# Binder replacements against a Flavobacteriaceae guanylate cyclase domain-containing protein

The target is a guanylate cyclase domain-containing protein from Flavobacteriaceae.

Target sequence: MNIPVKSSNKGFSLTMYEYRICCFIDILGFKNHIDSTIGSHGKDVPDKILDIKDIINLSRKILKEPKSIVKSKIVTQFSDSIVISFKMQEESGVFYALIDLLHIALEFAHRGYLTRGGISVGKLVHTRKHVFGPALNEAYKLEKDFAQFPRIILNADILEIAKSFPLRINSSDDEMESVMNCLAQDEDGYYYIDYIEQAVHELNDHNYDLIPYLNSLKNIIVDGLKNDDPRVVSKFEWLKSKYNIYVQKILRNISGWKHIDGDEELLLEFKMLKLI

Starting minibinder sequence: MNLPDAVKYLMQRQGLEFDEETEKNLEKVFEKEKKAKHKTMEHVHLFMNETENVDDEDKINKVAKKALKEIKKALERFGGPEAKPIIEILKKL

Computed backbone of the complex, before any changes:
């Protein structure tokens, strides 16, 4: 890991990179979503256009958290692409970025949109007007070549940085507990933002909001599995696998329960969950 | 130091009780209700940033009260039944 030994914060100059965490995210199949905004005889489909505007606005709202928490955070958004960066040494910066991305992935999936991305660390120019550098190239490569599925991936080097720069009241172990609560590790060794199982912890009311969310995931999976292209189908097979694993866990955990918070009807709804 | 200790500090600056039972209840909340934990972390972090290099005790107490009001809201909305005793104490703000 190349950590620059610079004490200067005299602002970014055109001749110098900073060492930053860089997150690159886009929407899976965005071209198809755009194609769906044009209907018969080239007419606009207003409801679909509004849905896309709403998703983009939602991501901006999620990412607009006060600068007083992640002081060095910079966000660039164009079309469906989002670049988020902050200084590598930012106190708890990785955790706050993972929470933001978990919320984006969760809220997008709930509305029928899947995300893919990569998180890197390295040299970057990031201002309101410019974003470029090896860190962006790496994040883009992770998204393009290694994510493979609708997931936002990162390697262990990002976790080491999170451990090195915790919230000042947290031990490294406490910080890593919070970080790992956002993540799962896939069979290929990449960590990814777990918007399937770990999303439950970020729902407003996890007892009453979980089934609607799981139904939204199910609809995405069922629709995606109808695709003629096996490369597209493989992405939805991955999501189906994660969905089924989580539903099986729910069913095992509640099989002997008589109610959830004294609500027998809610418990029956959970017991009626089925695998795809 | 940990998140319950930070909440304890804020509550004690407002003259509120924080005993062993309150700590145990808060730990249960943070273990079971991750969103309540994350929102609480955000407001503790914001407090630390806003009071960095501030030596006016009245201003520090004002920012601490503000942080606790937001933590109370997070516990009311996301803290579940285990948060009820802590919320009752925080009503005294």
């Amino acid at each position: 890991m190349n950590i620059p030994v610079k004490s200067s914060n005299k602002g970014f100059s055109l001749t110098m990179y900073e060492y930053r965490i860089c997150c690159f995210i886009d929407i899976l199949g965005f071209k198809n979503h755009i194609d769906s905004t044009i209907g018969s005889h080239g007419k606009d489909v207003p409801d679909k256009i509004l849905d896309i505007k709403d998703i983009i606005n939602l991501s901006r709202k999620i990412l607009k958290e006060p600068k007083s928490i992640v002081k060095s955070k910079i966000v660039t958004q164009f079309s469906d692409s989002i670049v988020i960066s902050f200084k590598m040494q930012e106190e708890s910066g990785v955790f706050y970025a993972l929470i933001d991305l978990l919320h984006i992935a969760l809220e997008f999936a709930h509305r029928g949109y899947l995300t893919r991305g990569g998180i890197s660390v390295g040299k970057l120019v990031h201002t309101r007007k410019h974003v470029f550098g090896p860190a962006l190239n790496e994040a883009y490569k992770l998204e393009k070549d290694f994510a493979q599925f609708p997931r936002i991936i990162l390697n262990a080097d990002i976790l080491e940085i999170a451990k090195s720069f915790p919230l000042r009241i947290n031990s490294s172990d406490d910080e890593m507990e919070s970080v790992m609560n956002c993540l799962a590790q896939d069979e290929d060794g990449y960590y990814y933002i777990d918007y399937i199982e770990q999303a439950v912890h970020e729902l407003n009311d996890h007892n009453y909001d979980l089934i609607p969310y799981l139904n939204s995931l199910k609809n995405i999976i069922v629709d995606g599995l109808k695709n003629d292209d096996p490369r597209v189908v493989s992405k939805f097979e991955w999501l189906k696998s994660k969905y089924n694993i989580y539903v099986q866990k729910i069913l095992r955990n509640i099989s002997g329960w008589k109610h959830i918070d004294g609500d027998e009807e809610l418990l029956l709804e959970f017991k009626m969950l089925k695998l795809i | 130091m940990n998140l319950p200790d930070a909440v304890k500090y804020l509550m004690q600056r407002q003259g509120l009780e924080f005993d062993e039972e309150t700590e145990k209840n808060l730990e249960k909340v943070f273990e079971k209700e991750k969103k309540a934990k994350h929102k609480t972390m955000e407001h503790v972090h914001l407090f630390m940033n806003e009071t960095e290099n501030v030596d006016d005790e009245d201003k520090i107490n004002k920012v601490a009260k503000k942080a606790l009001k937001e933590i109370k809201k997070a516990l009311e909305r996301f803290g579940g039944p285990e948060a009820k005793p802590i919320i009752e104490i925080l009503k005294k703000l």

All structures and binding effects described here are computed predictions, not measurements.

## Glu33→Ala and Glu42→Lys

Should you worry that the binder replacements Glu33→Ala and Glu42→Lys might wreck binding?

No, together they are predicted to enhance it. In a binder loop, Ala33 gives up the hydrogen bond that Glu33 makes to target His206. On binder helix 3, Lys42 keeps the contact with target Ile69 and also reaches target Pro66, plausibly using the nonpolar stretch of its long side chain. This comparison cannot credit either replacement alone. Both carry forward into the baseline, the best design so far.

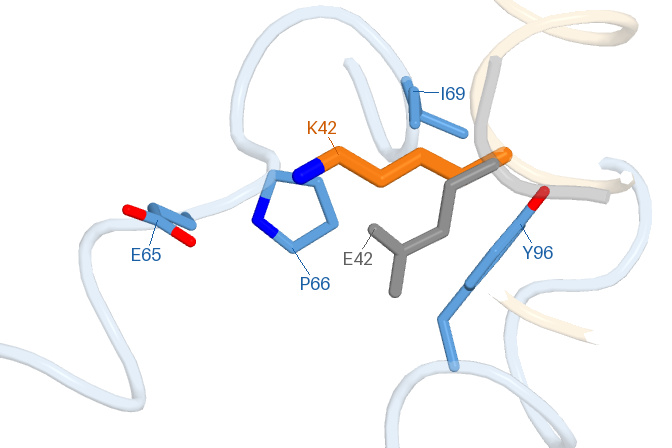
Glu42→Lys, with the old side chain in gray, the new one in orange and target Glu65, Pro66, Ile69 and Tyr96 in blue. The close-ups each come from a single predicted structure, whose polar contacts are dashed; only those that persist from model to model count as bonds in the text.

## Lys35→Tyr

Does Lys35→Tyr raise binding?

It doesn't; predicted binding falls sharply, and the baseline stays. On helix 3, binder Lys35 rests against target Glu202 and hydrogen-bonds to that residue's backbone and to target Asn204. The tyrosine design cannot be placed reliably on the target. A rigid ring may be unable to follow lysine's flexible path to these partners.

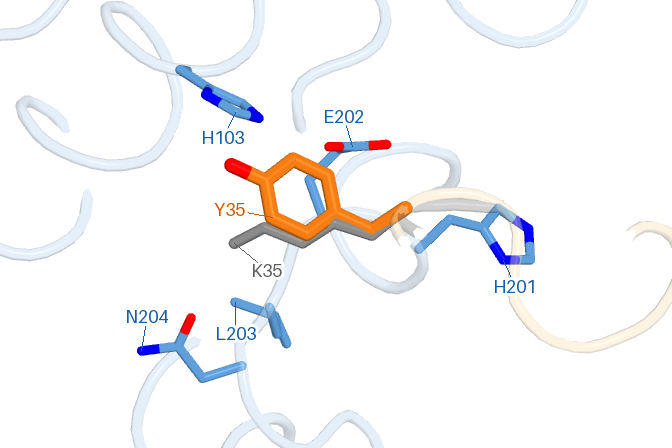
Lys35→Tyr, laid onto the baseline's pose, near target His201, Glu202 and Asn204.

## Lys35→Leu and Met48→Ile

How would Lys35→Leu with Met48→Ile change the binder's engagement with the target?

The pair greatly weakens predicted engagement and is dropped. Leucine cannot make lysine's side-chain hydrogen bonds. Farther along helix 3, Met48 lies against target loop residues Leu167, Arg168 and Ile169, where a shorter, branched isoleucine may fit poorly. No dependable bound arrangement emerges, and the two effects cannot be separated.

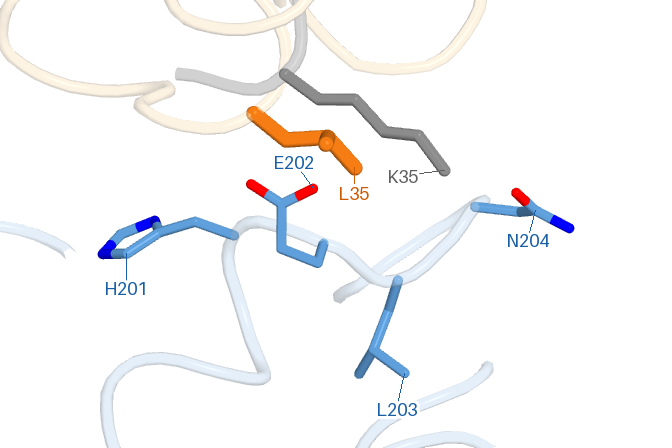
Lys35→Leu beside target His201, Glu202, Leu203 and Asn204.

## Asn49→Lys

Should you prioritize Asn49→Lys when choosing which binders to make?

No, deprioritize it; expected binding drops steeply. On helix 3, binder Asn49 hydrogen-bonds to target Arg168. Lysine instead forms a salt bridge with target Glu91, but brings its positive charge close to Arg168, while binder Leu46 loses contact with target Ser68. Repulsion and lost contacts probably outweigh the new bridge. The baseline keeps Asn49.

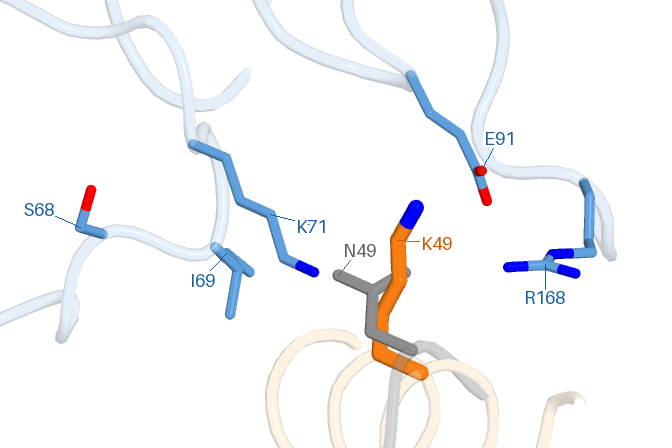
Asn49→Lys among target Ser68, Lys71, Glu91 and Arg168.

## Glu52→Asp

Is there reason to fear that Glu52→Asp harms binding?

Yes, binding is predicted to worsen greatly, so Glu52 stays. In this binder loop, both acids form a salt bridge with target Arg168. Aspartate's shorter reach might strain that pairing, but the contacts do not explain the loss.

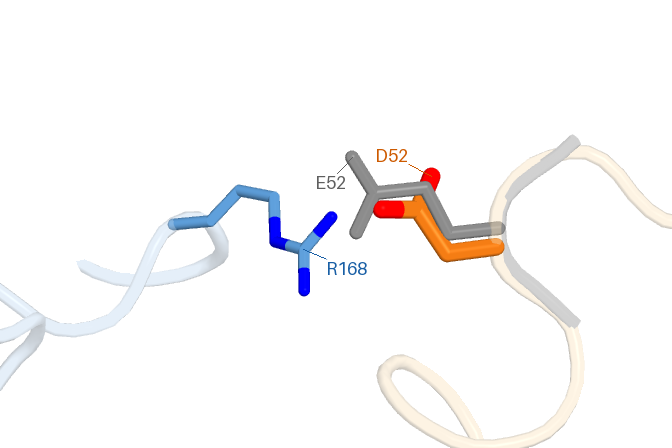
Glu52→Asp beside target Arg168.

## Asn2→Glu and Met41→Leu

Do Asn2→Glu and Met41→Leu together raise binding?

They don't; computed binding is much lower, and neither is kept. In the baseline, loop residue Asn2 only grazes target Ile169 and Asp174, while Met41 on helix 3 sits against target Phe95 and Leu167. Glutamate might repel Asp174, or branched leucine might fit less well than methionine. Both ideas are tentative because this design's placement on the target is uncertain.

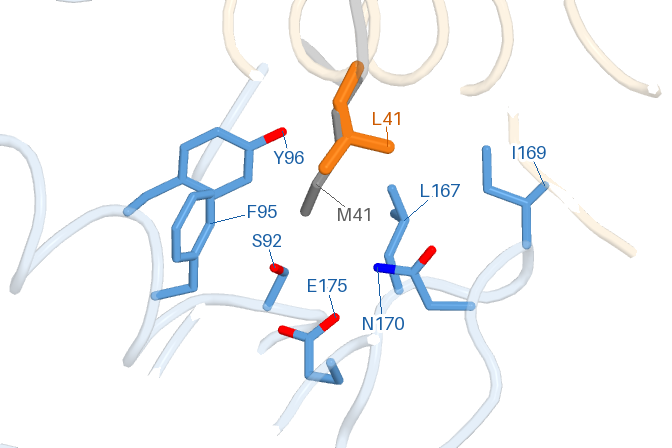
Met41→Leu among target Ser92, Phe95, Tyr96, Leu167 and Asn170.

## Lys35→Val and His38→Met

What would Lys35→Val with His38→Met do to engagement?

Modelled engagement becomes far weaker, and the baseline stands. On helix 3, binder His38 lies against target Phe95 and Ile99 while hydrogen-bonding to target Glu202. The two nonpolar replacements remove the groups through which Lys35 and His38 bond around Glu202. That may be why no convincing complex is predicted, though each replacement's share is unknown.

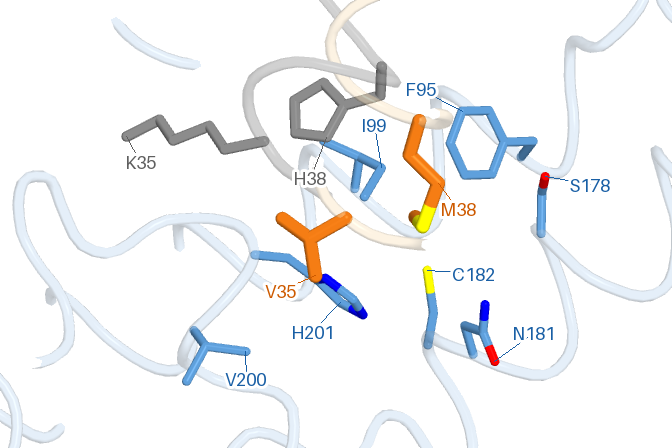
His38→Met and Lys35→Val near target Phe95, Ile99, Asn181 and His201.

## Lys35→Phe and Phe78→Trp

Does a design with Lys35→Phe and Phe78→Trp deserve priority?

No, predicted binding falls heavily, and both are discarded. In the baseline, target Asn204 hydrogen-bonds with binder Lys35 and touches Phe78 on binder helix 4. Phenylalanine at position 35 cannot supply that bond, and the larger tryptophan might crowd the site. Without a trustworthy bound structure, these remain inferences.

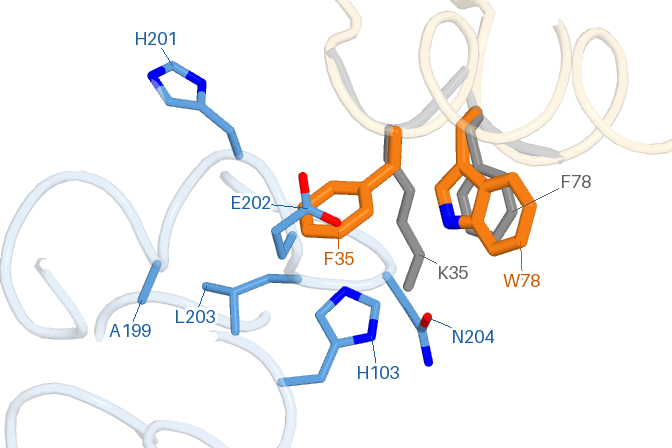
Lys35→Phe and Phe78→Trp, laid onto the baseline's pose, near target His201, Glu202 and Asn204.

## Met41→Gln

Should you be concerned that Met41→Gln could ruin binding?

No, it is expected to enhance it. On helix 3, methionine offers nonpolar contact with target Phe95 and Leu167. Glutamine gives up Phe95 but stays against Leu167 and adds hydrogen bonds to target Ser92, Tyr96 and Asn170. It is similar in length, and its amide can both donate and accept hydrogen bonds, which likely suits this partly polar site. Gln41 joins the baseline.

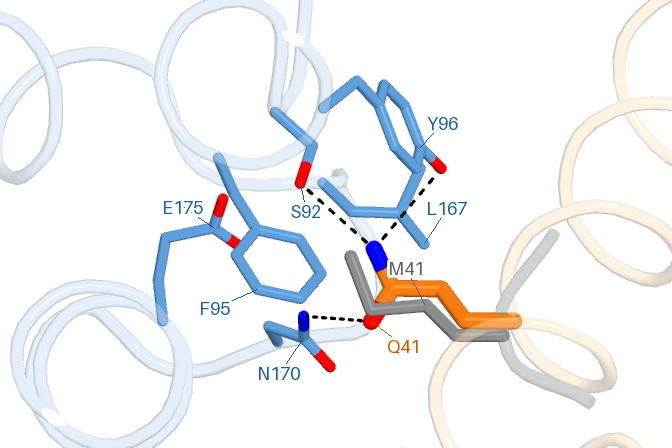
Met41→Gln among target Ser92, Phe95, Tyr96, Leu167 and Asn170.

## Gln12→Glu and Met48→Leu

Does combining Gln12→Glu with Met48→Leu raise binding?

It doesn't; predicted binding declines sharply, and the pair is set aside. Position 12 on binder helix 1 has no lasting target contact in either form. Leu48 still touches target Arg168 but loses methionine's contacts with Leu167 and Ile169. Binder Val44 picks up Ile169, yet Gln41 loses its bond to target Tyr96 and Phe78 parts from target Asn204. Poorer coverage of the target loop is a plausible cause, although the new charge at position 12 may contribute.

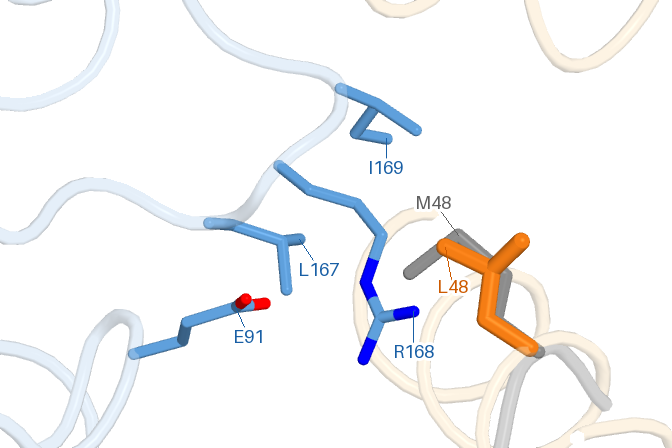
Met48→Leu beside target Glu91, Leu167, Arg168 and Ile169.

## Lys34→Pro and Glu82→Asp

How would Lys34→Pro and Glu82→Asp alter engagement?

They are predicted to weaken it greatly, so the baseline holds. Near the start of helix 3, binder Lys34 hydrogen-bonds to target Asn181 and leans on both it and His201. Proline keeps only the His201 contact, and binder Gln41 loses its bonds to target Ser92 and Tyr96, suggesting that proline's constrained backbone may shift the helix. Position 82 on helix 5 has no persistent target contact with either acid, but an indirect effect is possible.

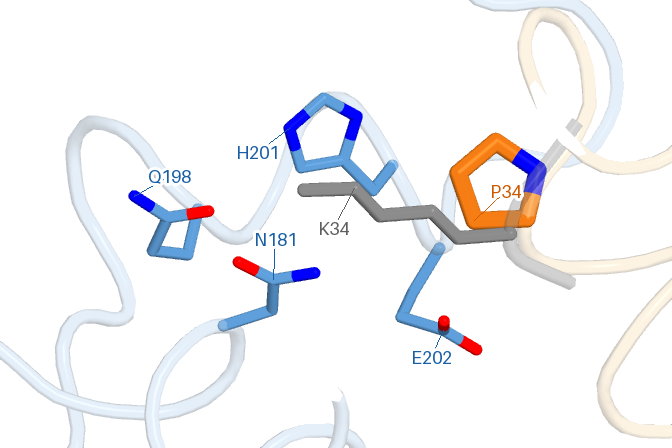
Lys34→Pro near target Asn181, Gln198, His201 and Glu202.

## Tyr9→Phe

Should Tyr9→Phe move up the list of binders to make?

There is no particular reason; predicted binding is about the same. Neither ring at this helix 1 position steadily touches the target, so the hydroxyl seems to matter little. The baseline retains Tyr9.

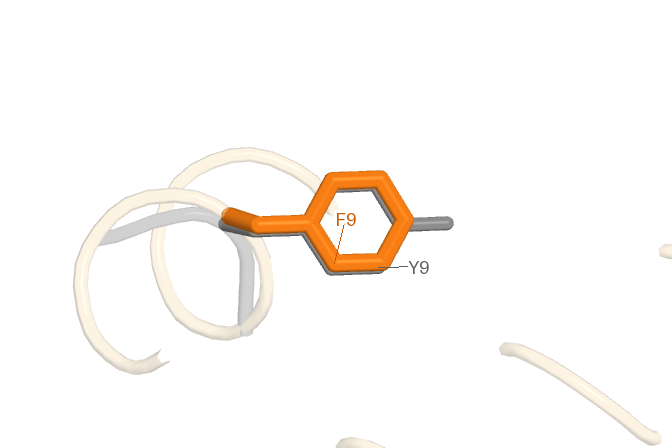
Tyr9→Phe, with no target residue close enough to be drawn.

## Ala33→Glu

Should you worry that Ala33→Glu might damage binding?

Yes, binding is predicted to worsen, and Ala33 stays. The restored loop glutamate only brushes target His206. Meanwhile, binder His38 loses its packing against target Glu202, and Gln41 loses its bonds to target Ser92 and Tyr96. This design isolates position 33 and suggests that, in this baseline, alanine helps indirectly by letting helix 3 seat well.

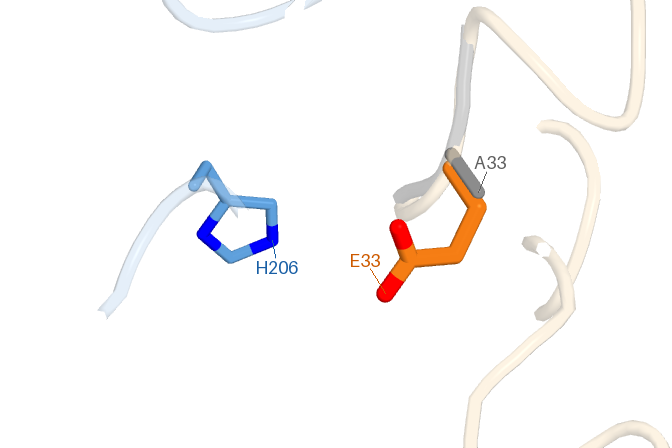
Ala33→Glu beside target His206.

## His38→Gln

Does His38→Gln increase binding?

It doesn't; computed binding drops a long way, and His38 is retained. The histidine touches target Phe95, Ile99 and Glu202 and hydrogen-bonds to Glu202, whereas the glutamine design finds no reliable position on the target. Glutamine can also hydrogen-bond, so polarity alone seems insufficient. A need for a ring that both packs and bonds would also fit the earlier design containing Met38.

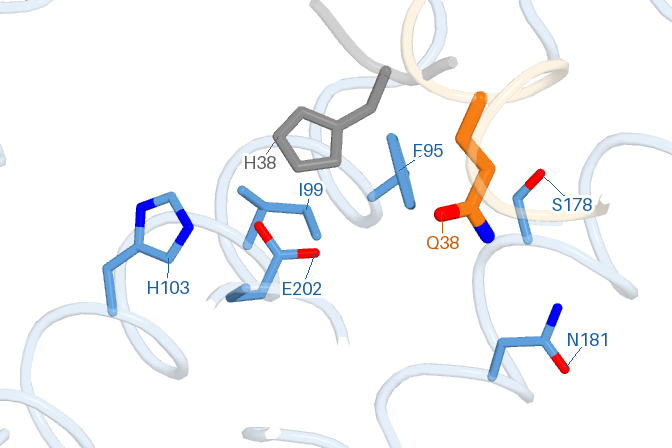
His38→Gln among target Phe95, Ile99, His103 and Glu202.

## Glu27→Lys and Lys34→Pro

How would engagement respond to Glu27→Lys with Lys34→Pro?

It is predicted to weaken, and neither replacement is adopted. Position 27 on binder helix 2 makes no sustained target contact with either charge. Pro34 again keeps target His201 and loses Asn181. Both designs containing it fare worse, which points toward proline without isolating it. The contacts at the replaced positions do not explain why this loss is smaller.

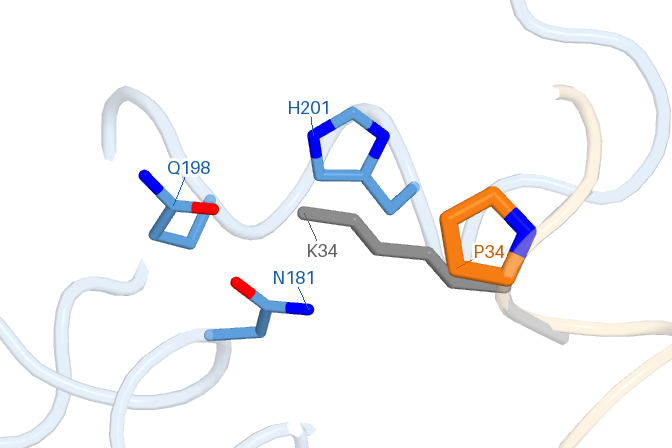
Lys34→Pro near target Asn181, Gln198 and His201.

## The resulting design and what the target wants

The best design overall carries Glu33→Ala, Met41→Gln and Glu42→Lys. It is predicted to bind far better than the starting design, and its interface is modelled with confidence.

Final sequence: MNLPDAVKYLMQRQGLEFDEETEKNLEKVFEKAKKAKHKTQKHVHLFMNETENVDDEDKINKVAKKALKEIKKALERFGGPEAKPIIEILKKL

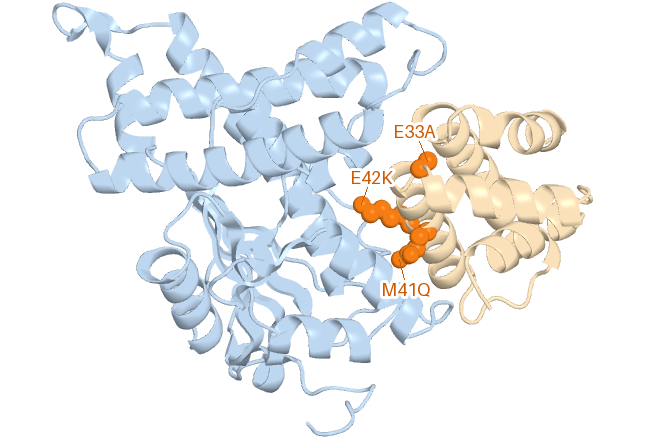
The whole final complex, with the target in pale blue, the binder in pale orange and the side chains that differ from the start as orange spheres.

The predictions favor an interface carried by binder helix 3. At one end, they favor long, flexible hydrogen-bond donors: Lys34 for target Asn181, and Lys35 for the target's Glu202 backbone and Asn204, which Phe78 also touches from helix 4. Position 38 appears to need histidine's polar ring to meet target Phe95, Ile99 and Glu202. Position 41 does best with an amide that reaches target Ser92, Tyr96 and Asn170.

Farther along, the favored design has flexible, nonpolar Met48 across target Leu167, Arg168 and Ile169, and neutral, polar Asn49 bonding to target Arg168 and the Ser68 backbone. Binder Lys42, His45 and Leu46 gather around target Ile69, with His45 also bonding to target Tyr96, though none of the three is tested alone. In the flanking binder loops, the predictions prefer alanine to glutamate at position 33 and glutamate to aspartate at position 52.

The predictions argue against aromatic or nonpolar residues at binder position 35, giving up the ring at 38, and a positive charge at 49 beside target Arg168. Proline at 34 and branched side chains at 41 or 48 also look unfavorable, although that evidence comes only from paired replacements.